# Nanobody variants against a BolA/IbaG family protein

The target was a BolA/IbaG family iron-sulfur metabolism protein from Gammaproteobacteria. Its binding site combined a helical face with a neighbouring loop and strands.

Target sequence: MIDDLRQCVENAIAGAIVEVSGEGNRFELRVVSDAFDGLGRVKRQQAVYAAIREHIQSGAVHAVTIRALTPAEAE

Starting nanobody: EVQLVESGGGLVQAGGSLRLFCAASGFTLSGYNVAWLRQAPGKRREWVAMIWPDGGGIYADSVKDRFTISRDNAKNTVSLQMNSLKPEDTAIYFCAAAGEDIVFGIDSADHWGQGTQVTVSS

The predicted pose of the binder on its target:
Amino acid sequence: MIDDLRQCVENAIAGAIVEVSGEGNRFELRVVSDAFDGLGRVKRQQAVYAAIREHIQSGAVHAVTIRALTPAEAE
Amino acid sequence: EVQLVESGGGLVQAGGSLRLFCAASGFTLSGYNVAWLRQAPGKRREWVAMIWPDGGGIYADSVKDRFTISRDNAKNTVSLQMNSLKPEDTAIYFCAAAGEDIVFGIDSADHWGQGTQVTVSS
């Protein structure tokens, strides 16, 4: 599951550095990408959610925390 | 102090409709992701719908196309319109305001309501 989530986000958000942690059906995603430049928190979260939507809808993921940052913010 | 209060629950016949409201006092909902969850007797609490500050909503498959989540930032409320209700929708419904980083999931919400009972009879 962790590798699947990471790959989905990496495929959807080019150049992203993706860290996925968690256990069972609860996960935390930290996503760093230039693609978030100019986007607010809501739009960043929506972009990441779109990448993992199927895992959420299938019931495999019950809880998700998303931290979406630009490289400058991640310093 | 800081409160979320649900209202609008009640008894309704199958096929009917209800509208639930979640009102915040002591803080502003406009920046929060807000979720509706429900818990039926003997079952785990499950998420129902969530709305982002910009009005974008997502829904559990079990309620998709029947329920609509919306927010009114001027009134500091979120509502859940429930149409085509079924007996299996019977539950206590809770609203929750999640912290900024929480997109989905119940156990980490910053604020919770006390719940409102919805009972759907056949």

All structures and binding effects described here were computed, and experiments might show something different. Numbering is sequential along each chain, with no antibody scheme, and residues belong to the binder unless marked as the target's.

In the starting model, CDR2 lay against target Val42, Lys43, Gln45, Gln46 and Tyr49 on the helical face, while CDR3 paired with the backbone of target Val64 and Ile66. Each step mutated the best design so far, called the parent.

Step 1. Asp54Ile, Asp101Thr and Val103Trp replaced two aspartates, salt-bridged to target Lys43 and Arg67 respectively, and a valine resting against target Gln45, Val64 and Ile66. With these mutations, the binder was predicted to bind less tightly. No reliable pose emerged, but lost charge pairs or crowding by tryptophan could have been responsible.

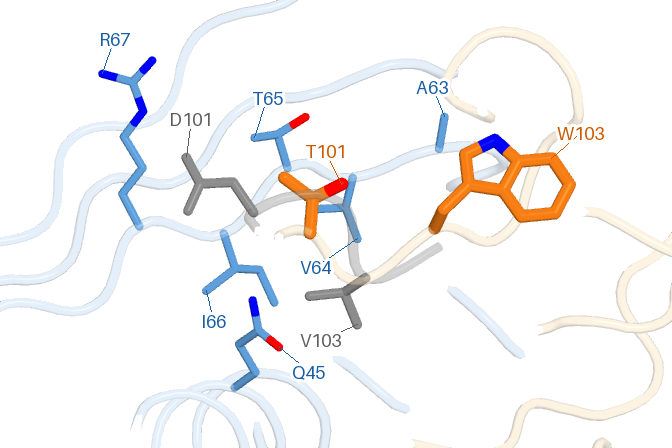
Asp101Thr and Val103Trp near target Gln45, Val64, Ile66 and Arg67, with old side chains gray, new ones orange and target residues blue. Only one of the repeated predictions is pictured each time, with dashes for its possible hydrogen bonds; the description keeps to bonds found in a majority of the models.

Step 2. Gly56Thr added a side chain at a CDR2 position that had no lasting contact with the target. Given this mutation, the binder was expected to bind better, and it became the parent. Thr56 packed against target Gln46 and hydrogen-bonded to it, probably extending CDR2's hold on the helix. Elsewhere, Asp61 gained a backbone hydrogen bond with target Gln57, while Asp101 lost its salt bridge.

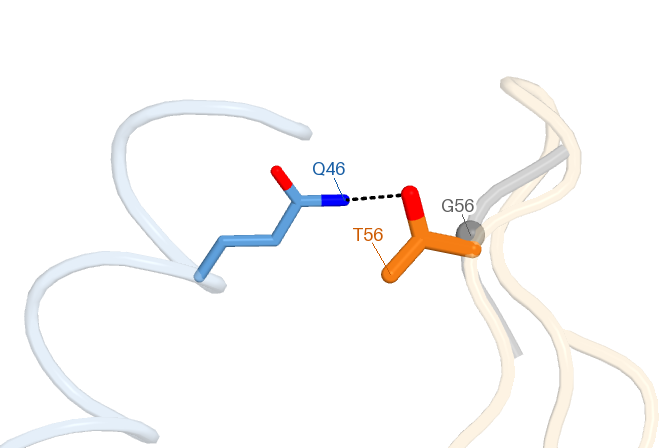
Gly56Thr beside target Gln46.

Step 3. Pro53Met, Tyr59Glu and Ile102Leu changed a proline lying against target Val42, a tyrosine grazing target Gln57 and an isoleucine grazing target Val64 and Thr65. The variant was modelled as about equally effective, and the parent stayed. Met53 and Leu102 made the same contacts as their predecessors, and Glu59 bonded to target Gln57 through its backbone, suggesting that these side chains mattered little.

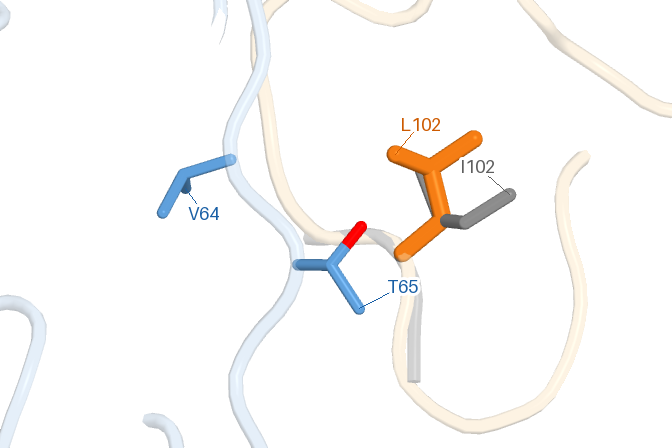
Ile102Leu beside target Val64 and Thr65.

Step 4. Trp52His altered the CDR2 residue that covered target Val42, Gln45, Gln46 and Tyr49 and hydrogen-bonded to target Gln45. Swapping in histidine left a much weaker predicted binder. It could not be placed with confidence; the smaller, more polar ring presumably failed to span that stretch of helix.

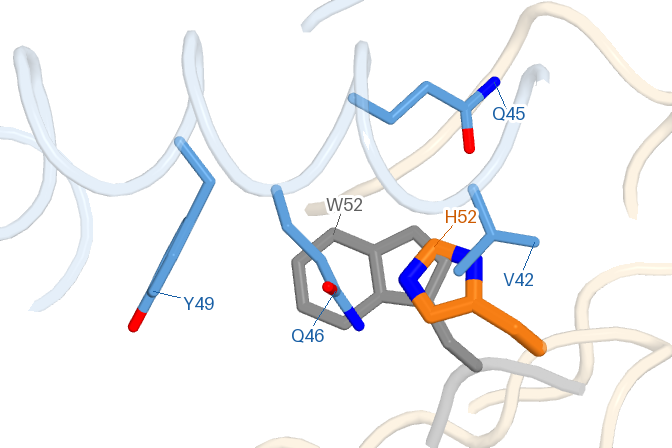
Trp52His with target Val42, Gln45, Gln46 and Tyr49.

Step 5. Pro53Thr and Ile58Glu changed residues packed against target Val42 and Tyr49, while Ser108Gly removed a CDR3 side chain with no stable partner. Computed affinity improved, and all three were carried forward. The pose shifted: Thr53 eased away from target Val42, Glu58 still met target Tyr49, and the Gly108 backbone bonded to target Arg26. Glu100 and Asp101 both gained salt bridges to target Arg41, which may have outweighed contacts lost elsewhere. No single mutation could be credited.

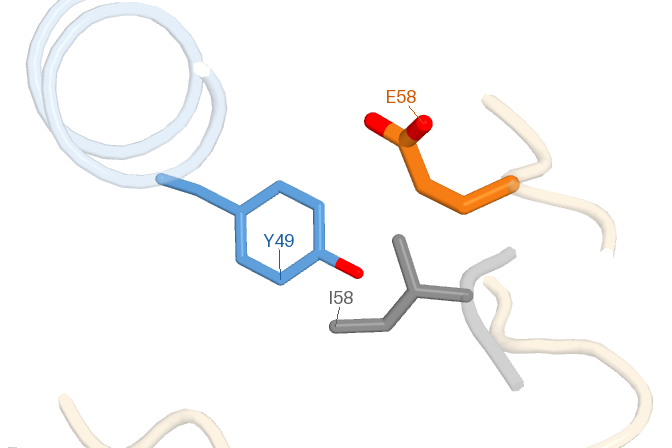
Ile58Glu beside target Tyr49.

Step 6. Phe104Leu replaced a CDR3 ring that now rested on target Ala63. With leucine, the modelled binder appeared to bind about as tightly, and the parent was retained. Leu104 only brushed target Ile56 and His62, but Ile106 gained packing on that histidine and Asp61 paired with target Arg53. The ring seemed dispensable.

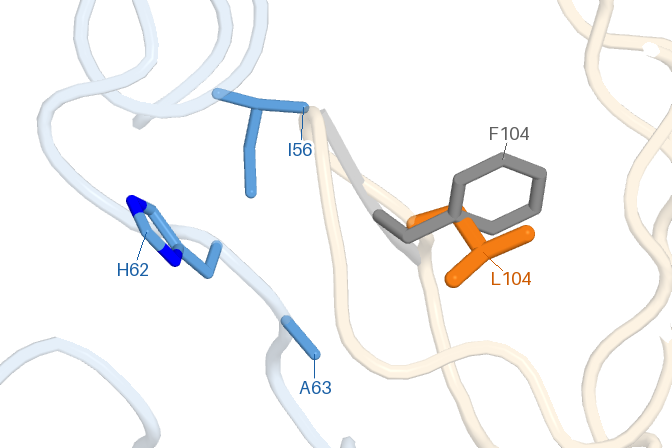
Phe104Leu near target Ile56, His62 and Ala63.

Step 7. Val103Thr put a hydroxyl where valine had packed against target Tyr49 and paired with the backbone of target Val64. Given threonine, the binder was predicted to bind worse. Thr103 kept both contacts and also packed against target Ile56 and Val64, so burying a polar group among hydrophobic neighbours was a plausible cost. Hydrogen bonds to target Gln45 and Arg26 also disappeared elsewhere in CDR3.

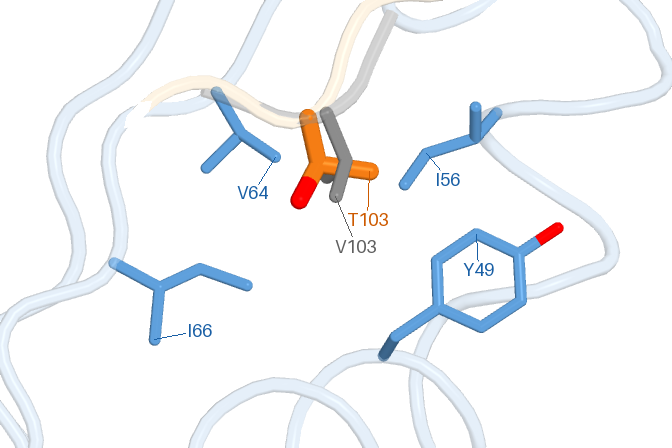
Val103Thr among target Tyr49, Ile56, Val64 and Ile66.

Step 8. Thr56Gly, Ile106Leu and Gly108Asn changed residues contacting target Gln46, Gly59 and Arg26, respectively. This variant was a weaker binder in the predictions. Leu106 gained packing and a backbone bond with target His62, but Gly56 lost hold of the target and Asn108 only skimmed target Arg26 and Ala63. Undoing the favourable threonine of step 2 probably contributed.

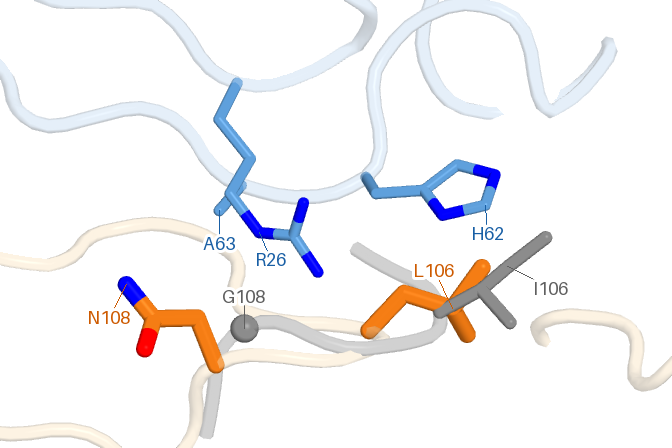
Ile106Leu and Gly108Asn near target Arg26, His62 and Ala63, with the parent overlaid on the new pose.

Step 9. Thr56Pro, Tyr59Lys and Gly105Pro replaced a threonine against target Gln46 and two residues whose backbones bonded to target Arg53 and His62. Swapping them in left a much weaker computed binder. Pro56 scarcely reached target Gln46, the Lys59 backbone bonded to target Gln57 instead, and Pro105 had no persistent contact. Proline lacks an amide hydrogen and restricts the backbone, so it may have distorted either loop.

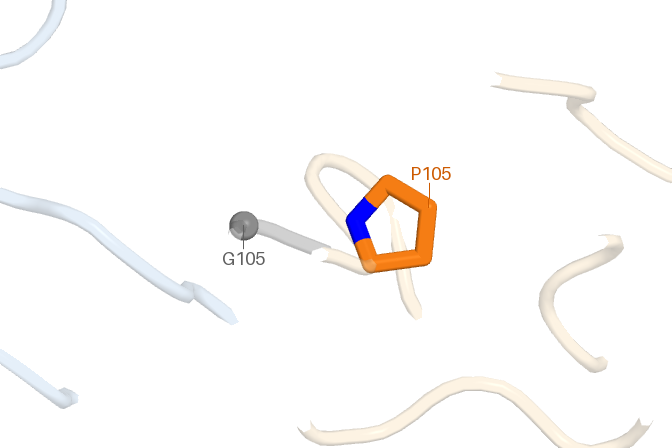
Gly105Pro, with the parent overlaid on the new pose and no target residue near enough to draw.

Step 10. Trp52Lys replaced the indole lying across target Val42, Gln45, Gln46 and Tyr49. Predicted affinity declined sharply. As with histidine, there was no dependable pose, consistent with a need for a broad ring that a flexible, charged chain could not meet.

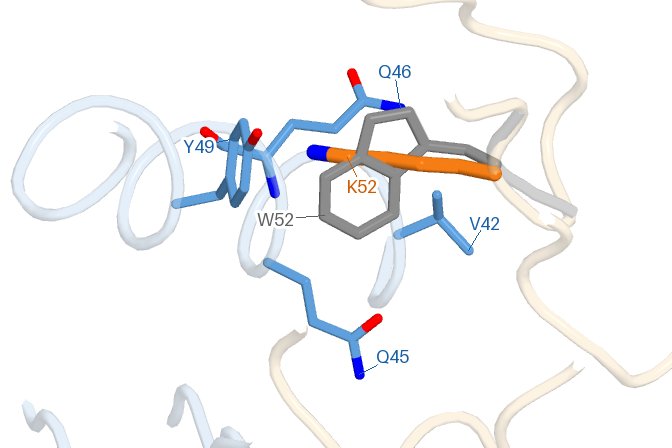
Trp52Lys overlaid on the parent's pose, with target Val42, Gln45, Gln46 and Tyr49.

Step 11. Gly105Ala added a methyl group where CDR3 paired with the backbone of target His62. With alanine, the binder was predicted to bind about as tightly, and glycine stayed. Ala105 lost that bond and lightly touched target His62 and Ala63. New contacts from Tyr59 and Asp61 to target Gln57, and from Asp61 to target Arg53, may have offset this and other losses.

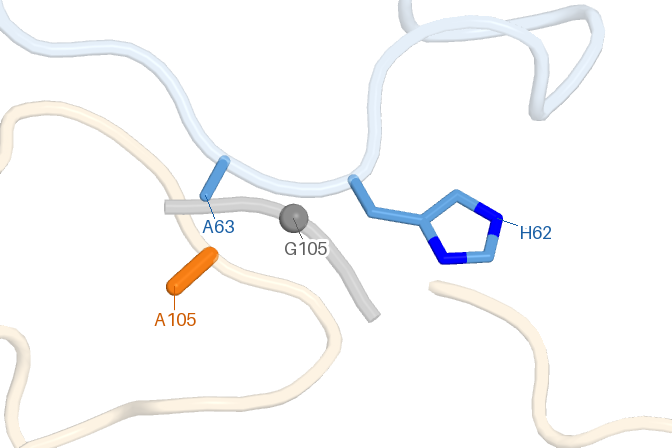
Gly105Ala near target His62 and Ala63, with the parent overlaid on the new pose.

Step 12. Thr56Asp, Val103Ile and Gly108Glu altered contacts with target Gln46, Tyr49 and Arg26, respectively. Given all three, the binder was expected to bind worse. Yet Asp56 and Glu108 formed salt bridges with target Lys43 and Arg26, and Ile103 kept its backbone pairing while packing against target Tyr49, Val64 and Ile66. The contacts did not explain the decline.

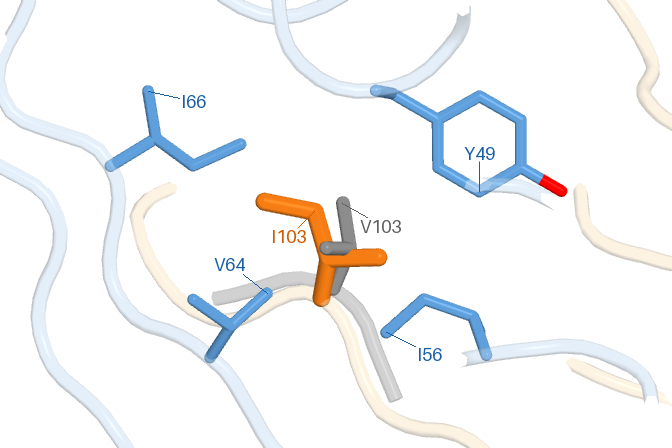
Val103Ile among target Tyr49, Ile56, Val64 and Ile66.

Step 13. Thr53Ala, Gly105Arg and Asp107Ile changed one residue grazing target Val42 and two contacting target His62. The variant was modelled as a much weaker binder. Ala53 stayed peripheral and the Ile107 backbone bonded to target Arg26, but Arg105 came close to that same arginine. Repulsion, with a nearby acid removed, was a likely contributor.

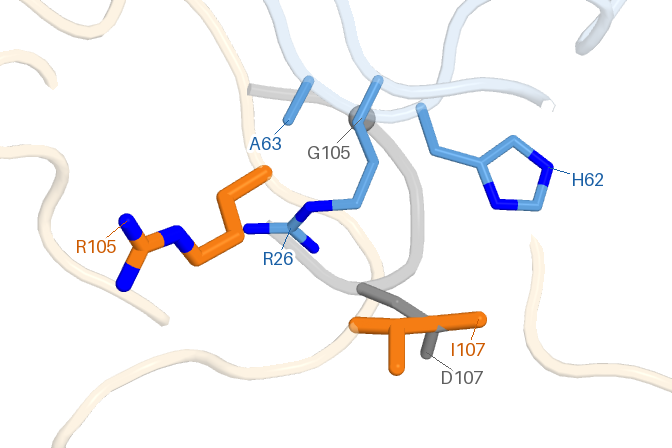
Gly105Arg and Asp107Ile near target Arg26, His62 and Ala63, with the parent overlaid on the new pose.

Step 14. Gly108Phe placed a ring where the glycine backbone had bonded to target Arg26. The swap left a weaker predicted binder. Phe108 settled against target Ala63 but lost the hydrogen bond, suggesting that the close backbone approach allowed by glycine was worth more than extra packing.

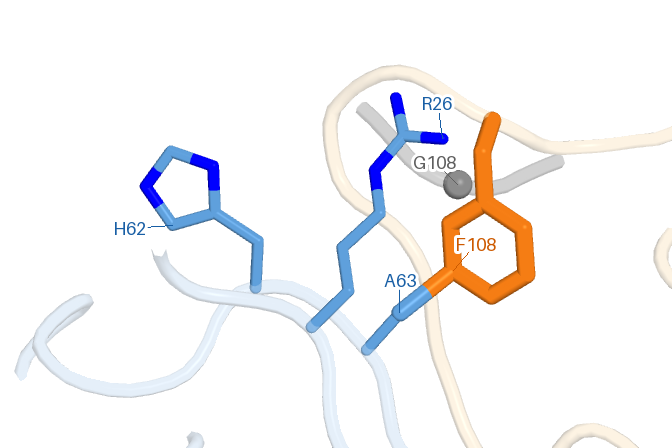
Gly108Phe near target Arg26, His62 and Ala63, with the parent overlaid on the new pose.

Step 15. Val103Leu, Ile106Ser and Gly108Met changed CDR3 residues touching target Tyr49, Gly59 and Arg26, respectively. Computed affinity fell steeply. Leu103 kept its backbone pairing but packed against target Gln45 and Ile66 instead, Ser106 hydrogen-bonded to target His62, and Met108 lay on target Ala63 and Val64. Longer side chains at 103 and 108 may have spoiled the loop's fit.

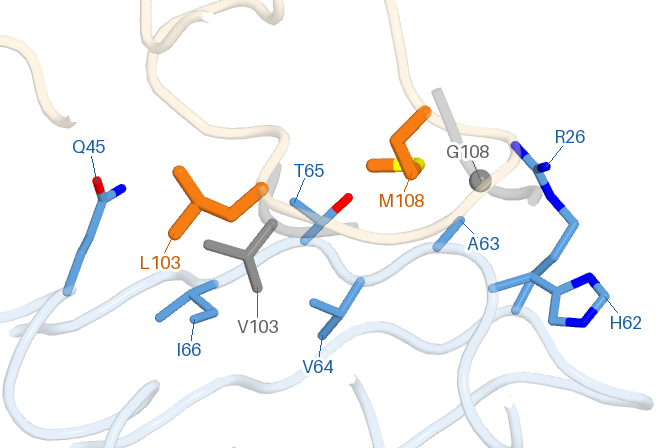
Val103Leu and Gly108Met with target Arg26, Gln45, Ala63, Val64 and Ile66.

Step 16. Asp54Ile, Asp101Ser and Ile106Phe replaced the aspartates paired with target Lys43 and Arg41 and the isoleucine against target Gly59. With these mutations, the binder was predicted to bind far less tightly. Ile54 retained only packing on target Val42, Ser101 rested on target Thr65, and Phe106 found no stable partner. Losing the aspartates' salt bridges and hydrogen bonds probably accounted for part of the drop.

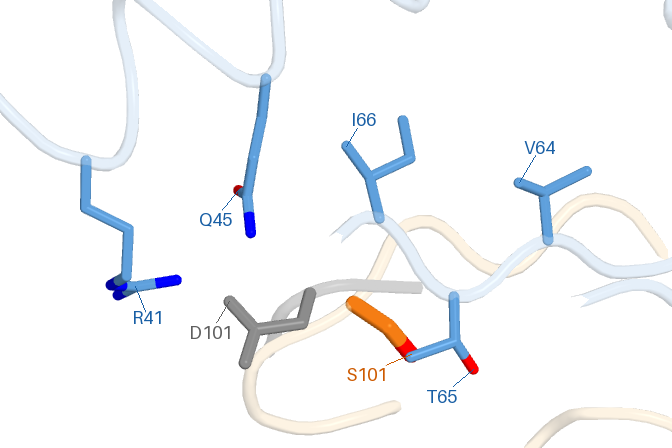
Asp101Ser near target Arg41, Gln45, Thr65 and Ile66.

Step 17. Phe104Trp enlarged the ring that rested on target Ala63. Given tryptophan, the binder was expected to bind worse. Trp104 made only glancing contact with target Ile56, His62, Ala63 and Val64. Since leucine had been tolerated despite light contact, bulk seemed the likelier problem.

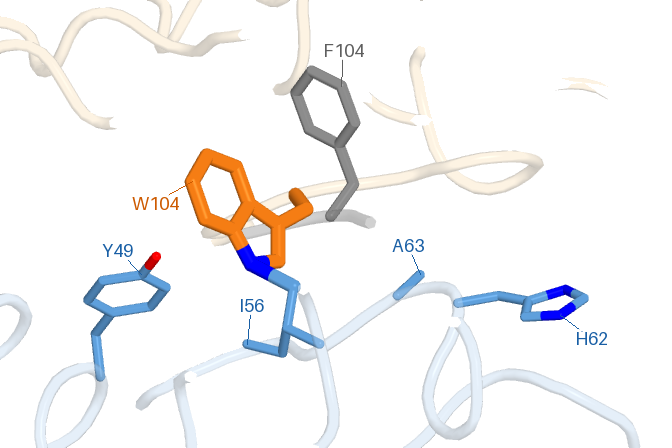
Phe104Trp near target Tyr49, Ile56, His62 and Ala63.

Step 18. Glu100Asp, Phe104Trp and Gly105Lys changed the partners of target Arg41, Ala63 and His62, respectively. The variant was a much weaker binder in the predictions. Asp100 kept the salt bridge, Lys105 kept the backbone bond, and Trp104 packed against target Ile56, Val61 and His62. Added bulk may have strained CDR3, which lost hydrogen bonds to target Gln45 and Arg26.

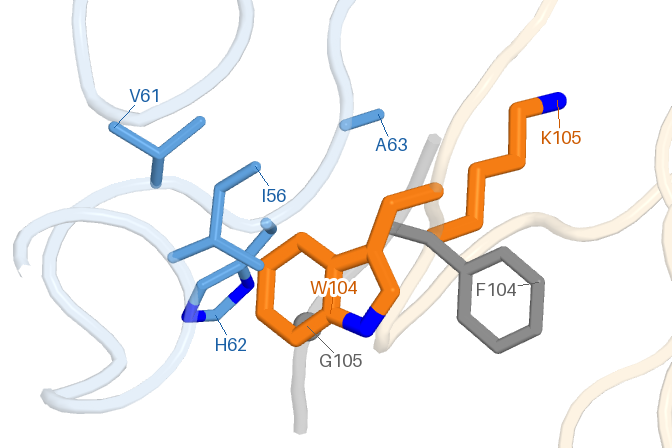
Phe104Trp and Gly105Lys with target Ile56, Val61, His62 and Ala63.

Step 19. Glu100Pro, Phe104Ile and Ile106Val replaced a glutamate salt-bridged to target Arg41 and residues packed against target Ala63 and Gly59. Swapping them in left a much stronger predicted binder, which became the parent. The Pro100 backbone bonded to target Arg41, Ile104 brushed target Ile56 and His62, and Val106 lay against target Gly59 and His62. Trp47 and Val103 both gained packing on target Ile56. A stiffer, slimmer loop may have seated more closely, although the three contributions could not be separated.

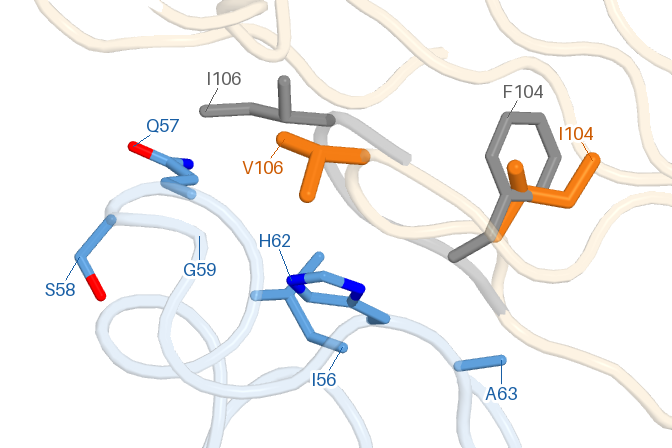
Ile106Val and Phe104Ile near target Ile56, Gly59, His62 and Ala63.

The step 19 variant was the best overall, predicted to bind far better than the start. It carried Pro53Thr, Gly56Thr, Ile58Glu, Glu100Pro, Phe104Ile, Ile106Val and Ser108Gly, and its interface was modelled with confidence.

Final sequence: EVQLVESGGGLVQAGGSLRLFCAASGFTLSGYNVAWLRQAPGKRREWVAMIWTDGTGEYADSVKDRFTISRDNAKNTVSLQMNSLKPEDTAIYFCAAAGPDIVIGVDGADHWGQGTQVTVSS

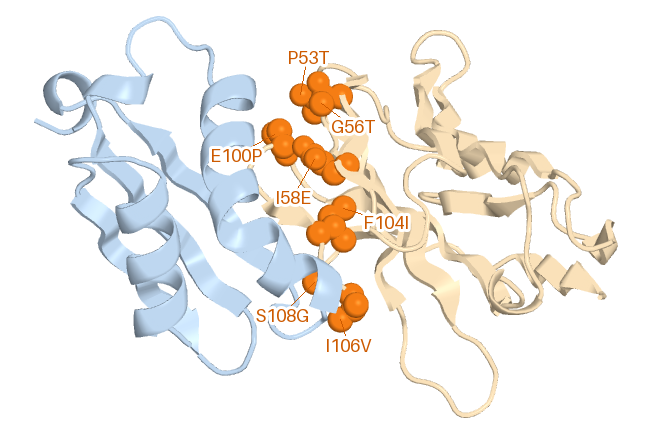
The final complex, with the target pale blue, the binder pale orange and side chains that differ from the start as orange spheres.

On the target's helical face, the predictions favoured a broad aromatic side chain at binder position 52, where replacing tryptophan with histidine or lysine was very costly, and a threonine at 56 against target Gln46. They also favoured keeping Asp54 and Asp101 opposite target Lys43 and Arg41, though these were only changed alongside other residues.

Along the target's strand and loop, they favoured a compact CDR3 with backbone bonds to target His62, Val64 and Ile66. Valine suited position 103: threonine did worse, and larger residues appeared only in losing combinations. The best loop combined Pro100 with branched aliphatic residues at 104 and 106 and glycines at 105 and 108, and alanine had been tolerated at 105. The predictions argued against tryptophan at 104 and bulk at 108 and, less certainly because other mutations came with them, against proline or a positive charge at 105.